# Minibinder substitutions against bacterial TsaE

The target was the bacterial protein TsaE, an ATPase that takes part in making a modified base found in tRNA. The binder was a 93-residue minibinder. Nothing here was measured: the structures are models, and each reported effect rests on how a structure prediction model rated the interface.

Target sequence: MEIITLSEKQTLNLGKKIAKQLKGGEIIALIGGLGAGKTIFAKGIANGLGIKKIITSPTFVLMKIYEINKHKSKTNLNESRIQKLCHIDAYRLKSSQALINIGINDYLGQKNTVAIIEWADQVQDILPKNAIFVKIKAKKKRNKRIITITKVKIKK

Starting design: MSKEEKIFKKFIKELIKELKKEGLSKKIRKKVEKYLLKNIDKYAKFIEEKEVLKVAKELAKILKEQAKYPNEQEIGAKPWSRELSKIVIEESQ

Co-folded model of the target and the binder:
């Protein structure tokens, strides 16, 4: 699936739209250059899950775990089991070893957790086959972004 | 005492200085120090002397933010960061 956005607001709203389709356990792998819109897209997902504000952390924070308000989820949907958002920024990593060392496997694939990995191409070896890949390509003019969303196999 | 353990003890000293500078409580600083000293064998290989001050400063900032926002867990790249963040969350309640 390929989507074109023409503003930060459109990229944010795309993330919100994707969040409404999440059921828990998804791993969203964001790939794109500096300033492509990965963090804006991640904020959109977080907002769609009911996290009103993602607070900017120092660049050396590897992983941030947010608790999602169950009461608000109950009023807005019928079957969501998502209780946690795990936001990972792999920009500084040279390999997936740092993620393994801090116990990333305790969070990936958990049915109550959605994981978002920025710079996911830096840690491709820990990504499962069913990860959702989101590639964001910035165009130089018009704030245009080309966003490609793929899964290996999403049938049945 | 091995060279790695000497470097790690130097890191602990620098970290405690930076935690005090960032305003973390004496109780938190003592628990962080105790945990790291107890686990030297586990962790000493993950820090080099040239990065001691940088890692101590970065970790102190992570733990300061953690104390400010105990509803979220902030974890740096070093293997001790996950447990240290838990210590700060528990002491911030």

In the modelled complex, the starting design met the target through one helix, one strand and the residues around them. On the binder's third helix, E58, K61 and I62 lay against target F60, with I62 also touching V61. E58 formed a salt bridge with target R92, while K54 sat near that same arginine with a like charge. On the binder's strand, Q73 shared backbone hydrogen bonds with target I65, and I75 did so with L62 and M63. E72 and E74 both formed salt bridges with target K64. Beyond the strand, P79 touched target N101, and R82 formed a salt bridge with D106 and hydrogen bonds to Y107 and the backbone of I102. This design was the first baseline.

1. The first mutant combined E58W, I62V and E74Q. E58 had touched target F60 and paired with R92, I62 had rested on F60 and V61, and E74 had contacted V61 and K64, with a salt bridge to the latter. Taken together, these substitutions may well have made the binder hold the target far less tightly than the baseline, by prediction, so the baseline stayed. The model did not settle on a placement for the new side chains, so no new contacts can be described. Two of the three substitutions removed a negative charge facing a basic target residue, which may have contributed, but the three effects cannot be separated.

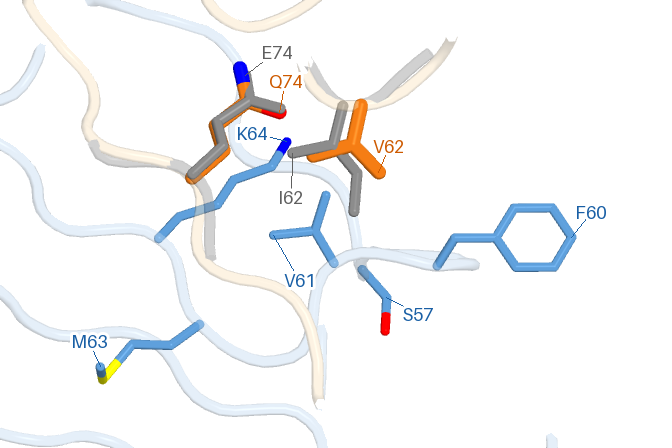
Binder substitutions E74Q and I62V near target residues S57, F60, V61, M63 and K64, with old side chains in gray, new ones in orange and the target in blue. In every panel, a dashed line is a polar contact in that particular model; the text counts only contacts that most of the models share.

2. The next mutant carried Y69V, in the loop after helix 3. Y69 had made no steady contact with the target. The Y69V mutant was predicted to show far weaker binding than the baseline, which was kept. Again the model gave no reliable placement for the new residue. Valine is smaller than tyrosine and lacks its aromatic ring, but the contacts do not show why that mattered so much here.

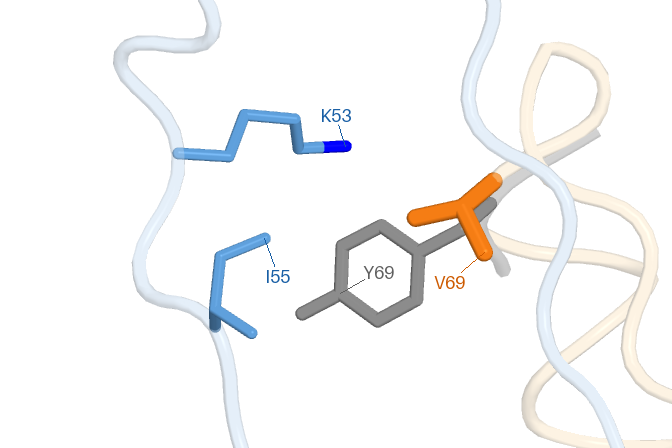
Binder substitution Y69V near target residues K53 and I55.

3. P79H changed the loop just before helix 4, where P79 had rested against target N101. Predicted binding of the target deteriorated sharply after this substitution, and the baseline did not change. The position of H79 was left uncertain. Histidine is larger and more polar than proline, which may have suited this spot poorly, though one lost contact with N101 hardly accounts for so large a drop.

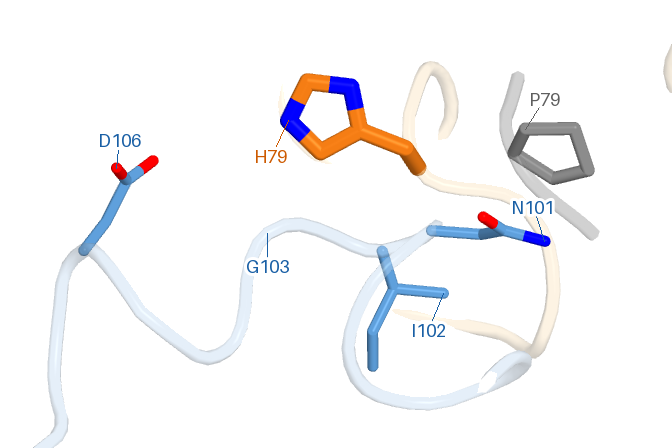
Binder substitution P79H near target residues N101, I102, G103 and D106.

4. N71L replaced a polar loop residue that had only marginal contact with target I65 and E67. Carrying N71L, the binder was badly impaired in predicted binding relative to the baseline, and the substitution was dropped. No dependable arrangement emerged for L71. A greasy side chain replaced a polar one where the target offered little to cover it, which is a possible reason but not one the contacts can confirm.

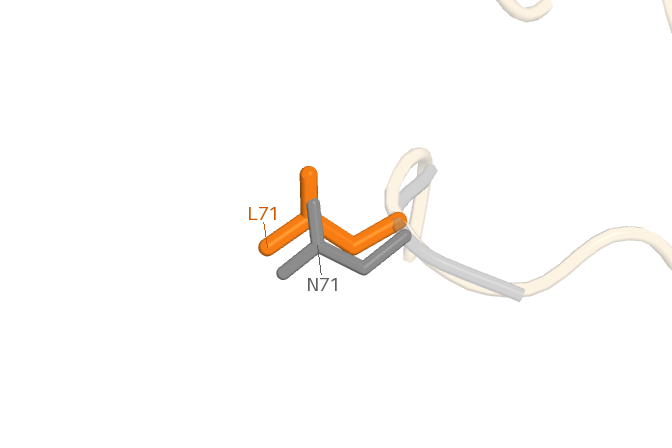
Binder substitution N71L, with no target residue close enough to be drawn.

5. This mutant joined E58Q, N71Q and I75Y. E58 had touched F60 and paired with R92, N71 had made its slight contact with I65 and E67, and I75 had shared backbone hydrogen bonds with L62 and M63 while its side chain met M63 and I102. Predicted affinity for the target was far lower than the baseline's, so none of the three was carried forward. The model could not place the new residues with confidence. Tyrosine is much bulkier than isoleucine and may not have fitted against M63 and I102, but the other two changes could equally have contributed.

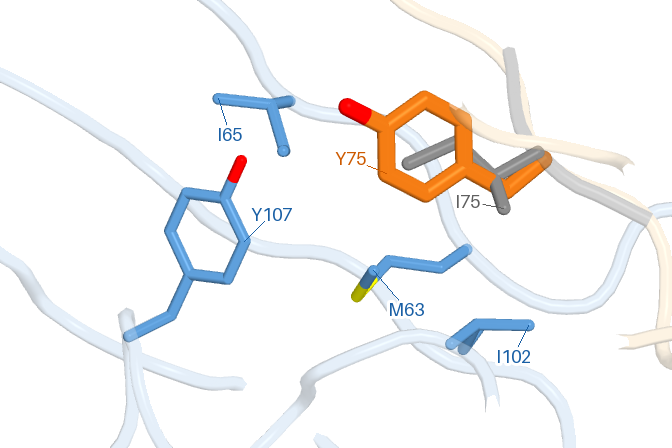
Binder substitution I75Y near target residues M63, I65, I102 and Y107.

6. E72L was made alone. E72, in the loop leading into the strand, had touched target K64 and Y66 and held a salt bridge with K64. Applied to this binder, E72L was predicted to yield a tighter binder of the target, and it became the new baseline. L72 kept the contacts with K64 and Y66 and added I55. Nearby, E74 gave up its own salt bridge with K64 and formed a hydrogen bond to S57. The likely reason is that a nonpolar side chain suited I55 and the ring of Y66 better than a charged one, enough to outweigh the lost salt bridges.

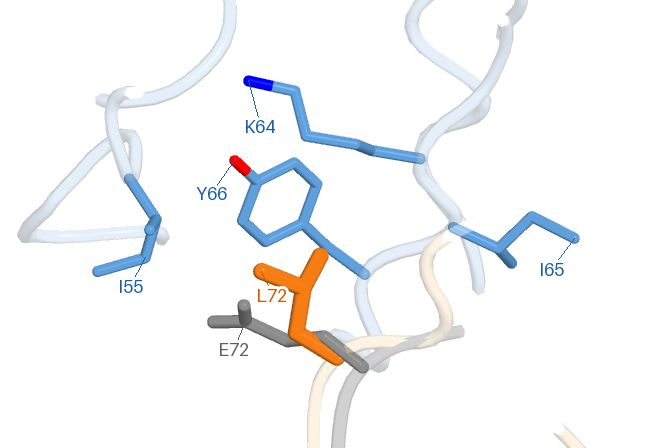
Binder substitution E72L near target residues I55, K64, I65 and Y66.

7. E65K reversed a charge on helix 3, where E65 had rested against target P58. Taken alone, the E65K mutant may well have bound the target far less tightly than the baseline, according to the prediction, and the baseline stood. K65 did find new partners, touching I55 and hydrogen bonding to the backbone of T56. Elsewhere, however, K61 lost F60 and R82 lost its hydrogen bond to the backbone of I102. A positive charge was probably a poor fit for a target rich in lysine.

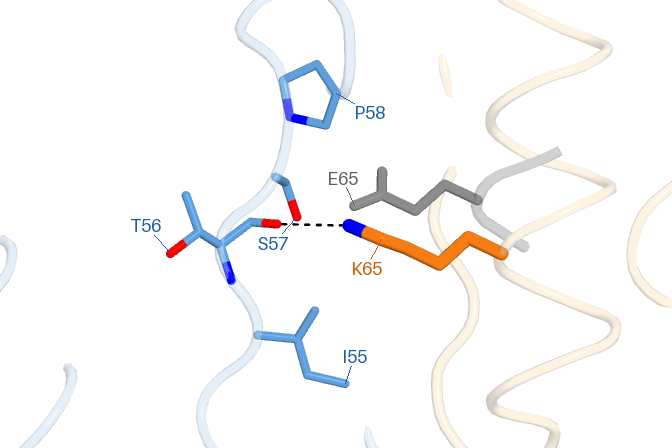
Binder substitution E65K near target residues I55, T56, S57 and P58.

8. Q73L changed a strand residue whose backbone was hydrogen bonded to that of target I65 and whose side chain also lay against I65. The Q73L mutant was predicted to show stronger binding than the baseline, and it became the new one. L73 kept both the backbone pairing and the contact with I65. E65 gained a hydrogen bond to S57, while F46 lost N101 and R82 lost the backbone of I102. Leucine probably matched the nonpolar side chain of I65 better than glutamine did.

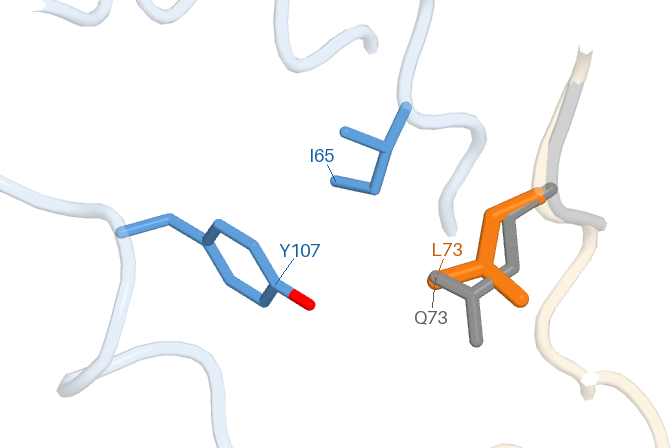
Binder substitution Q73L near target residues I65 and Y107.

9. E74L was tested on the strand, where E74 now hydrogen bonded to target S57 and touched V61 and K64. Predicted binding of the target remained comparable after the substitution, and the baseline was retained. L74 still touched V61 and K64 but lost the bond to S57, and E65 lost its contacts with S57 as well. Nonpolar contact may have roughly offset the lost polar ones.

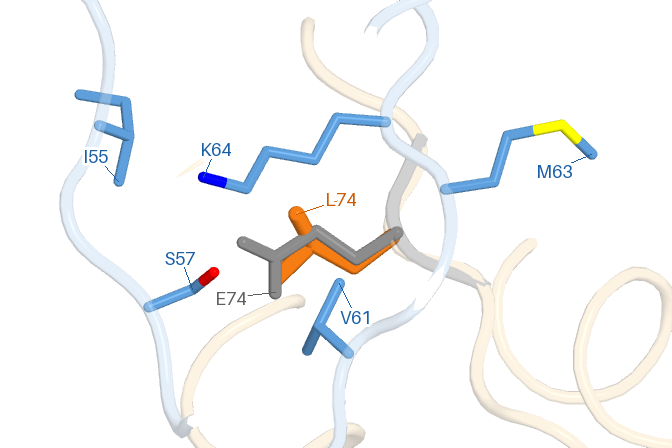
Binder substitution E74L near target residues I55, S57, V61, M63 and K64.

10. L59E placed a charge on helix 3 at a position with no steady target contact. Carrying L59E, the binder was essentially unchanged in predicted binding relative to the baseline, which was kept. E59 did not reach the target either, and the one listed loss was the hydrogen bond from E65 to S57. A residue that makes no contact with the target would be expected to matter little.

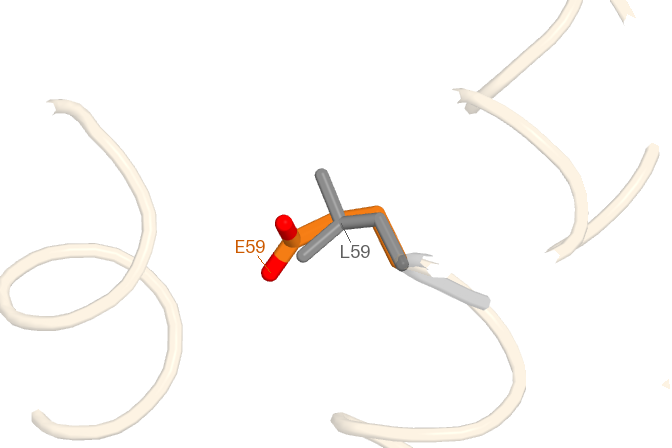
Binder substitution L59E, with no target residue close enough to be drawn.

11. This mutant combined L72V, L73K and K78F. L72 had touched I55, K64 and Y66, L73 had paired with and rested on I65, and K78 had only brushed I102. Predicted affinity for the target was far lower than the baseline's, and all three substitutions were set aside. None of the new side chains was placed reliably. Putting a charged lysine against nonpolar I65 is a plausible cause, but this mutant alone cannot single it out.

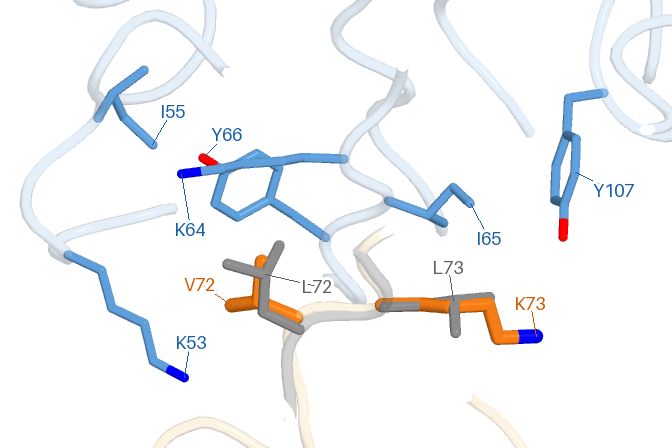
Binder substitutions L72V and L73K near target residues K53, I55, K64, I65, Y66 and Y107.

12. L72V returned here with E74Q and K78Y. L72 had touched I55, K64 and Y66, E74 had hydrogen bonded to S57 and met V61 and K64, and K78 had made slight contact with I102. Together, the three substitutions were predicted to yield a tighter binder of the target, and the mutant became the new baseline. V72 kept all three of its predecessor's contacts. Q74 kept the bond to S57 and the contact with K64, exchanging V61 for I55, while Y78 still only grazed I102. E65 swapped S57 for P58, and A77 now met L62. Glutamine can hydrogen bond without carrying a charge, which may have helped, but the gain belongs to the set.

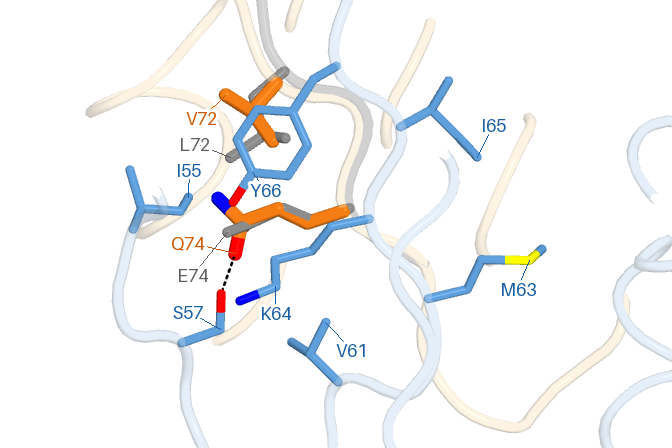
Binder substitutions E74Q and L72V near target residues I55, S57, V61, M63, K64, I65 and Y66.

13. L73Y, Q74N and A77L were introduced together. L73 had paired with and rested on I65, Q74 had met I55 and K64 and bonded to S57, and A77 had touched L62. As a group they may well have made the binder hold the target far less tightly than the baseline, by prediction, and the baseline was unchanged. Y73 kept its I65 contacts, but N74 touched only V61, and L77 made faint contacts with L62, L93, A98 and I102. New salt bridges from E58 to R92 and from E65 to K64 did not make up the difference. Asparagine's shorter side chain may explain the lost S57 bond, though no single substitution can be blamed for the overall result.

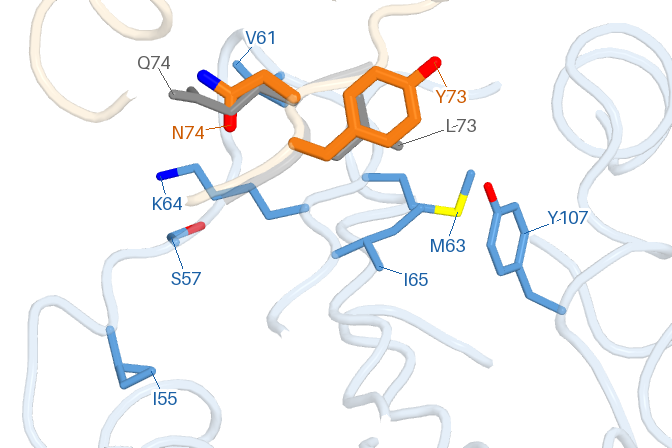
Binder substitutions Q74N and L73Y near target residues I55, S57, V61, M63, K64, I65 and Y107.

14. L73K was tested by itself, at the strand position paired with I65. The L73K mutant was predicted to show far weaker binding than the baseline, which was kept. K73 retained both the backbone pairing and the contact with I65, and E58 even gained a salt bridge with R92. The listed contacts therefore do not explain the drop; the likeliest reason is the poor match between a charged side chain and nonpolar I65.

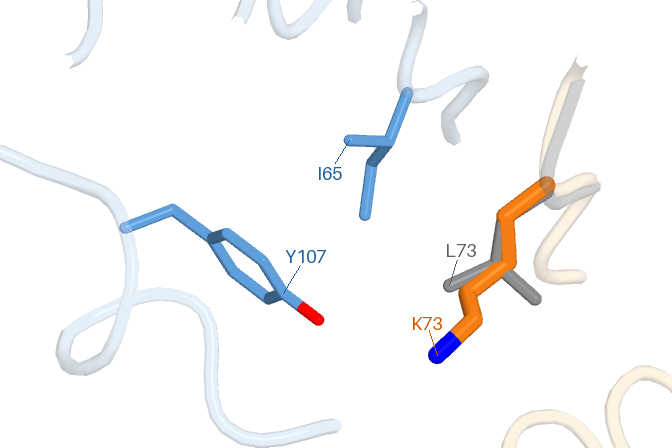
Binder substitution L73K near target residues I65 and Y107.

15. G76Y filled a loop position where G76 had lain close to F60, V61, L62 and I102 with only slight contact. Predicted binding of the target deteriorated sharply after the substitution, and the baseline remained in place. Y76 rested on F60, but Q74 lost K64, and R82 exchanged its hydrogen bond to Y107 for one to the backbone of I102. The tyrosine was probably too bulky for this spot.

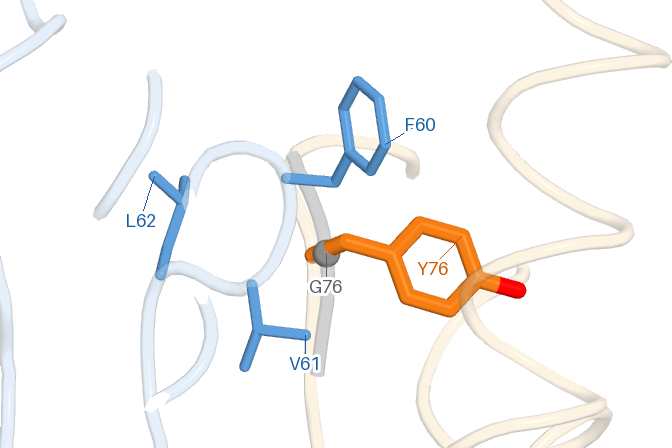
Binder substitution G76Y near target residues F60, V61 and L62.

The overall best was the mutant from paragraph 12, which carries E72V, Q73L, E74Q and K78Y relative to the starting design. Its predicted binding was far stronger than the start's, and its modelled interface was confident.

Final design: MSKEEKIFKKFIKELIKELKKEGLSKKIRKKVEKYLLKNIDKYAKFIEEKEVLKVAKELAKILKEQAKYPNVLQIGAYPWSRELSKIVIEESQ

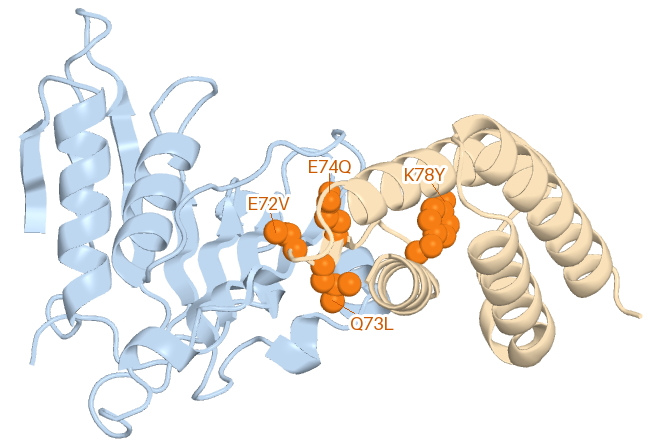
The whole final complex, with the target in pale blue, the binder in pale orange and the side chains that differ from the start as orange spheres.

## What this target wants from a binder

The predictions favor nonpolar side chains at strand position 73 and at position 72 just before it. Position 73 should be leucine against target I65: glutamine was predicted to be weaker, lysine much worse even alone, and tyrosine fared badly in a group. Position 72 should be nonpolar to meet I55 and Y66. Leucine beat glutamate there, and valine was at least compatible with a further gain. At position 74, glutamine bonding to S57 belongs to the best design, but its own share is unproven, since leucine matched glutamate and asparagine was tried only in a group.

Around the strand, the predictions favor keeping G76 small and leaving Y69, N71 and P79 alone, although the contacts explain those last three poorly. E65 should not become lysine. I62 against F60 and V61, I75 against M63 and I102, and E58 near F60 were changed only in groups that fared badly, so keeping them is the cautious choice. R82, which holds D106 and Y107, was never varied. The main things to avoid are positive charge at positions 65 and 73 and added bulk at position 76. A new contact or salt bridge should not be taken as proof of a better binder, because several mutants with much poorer predictions gained them too.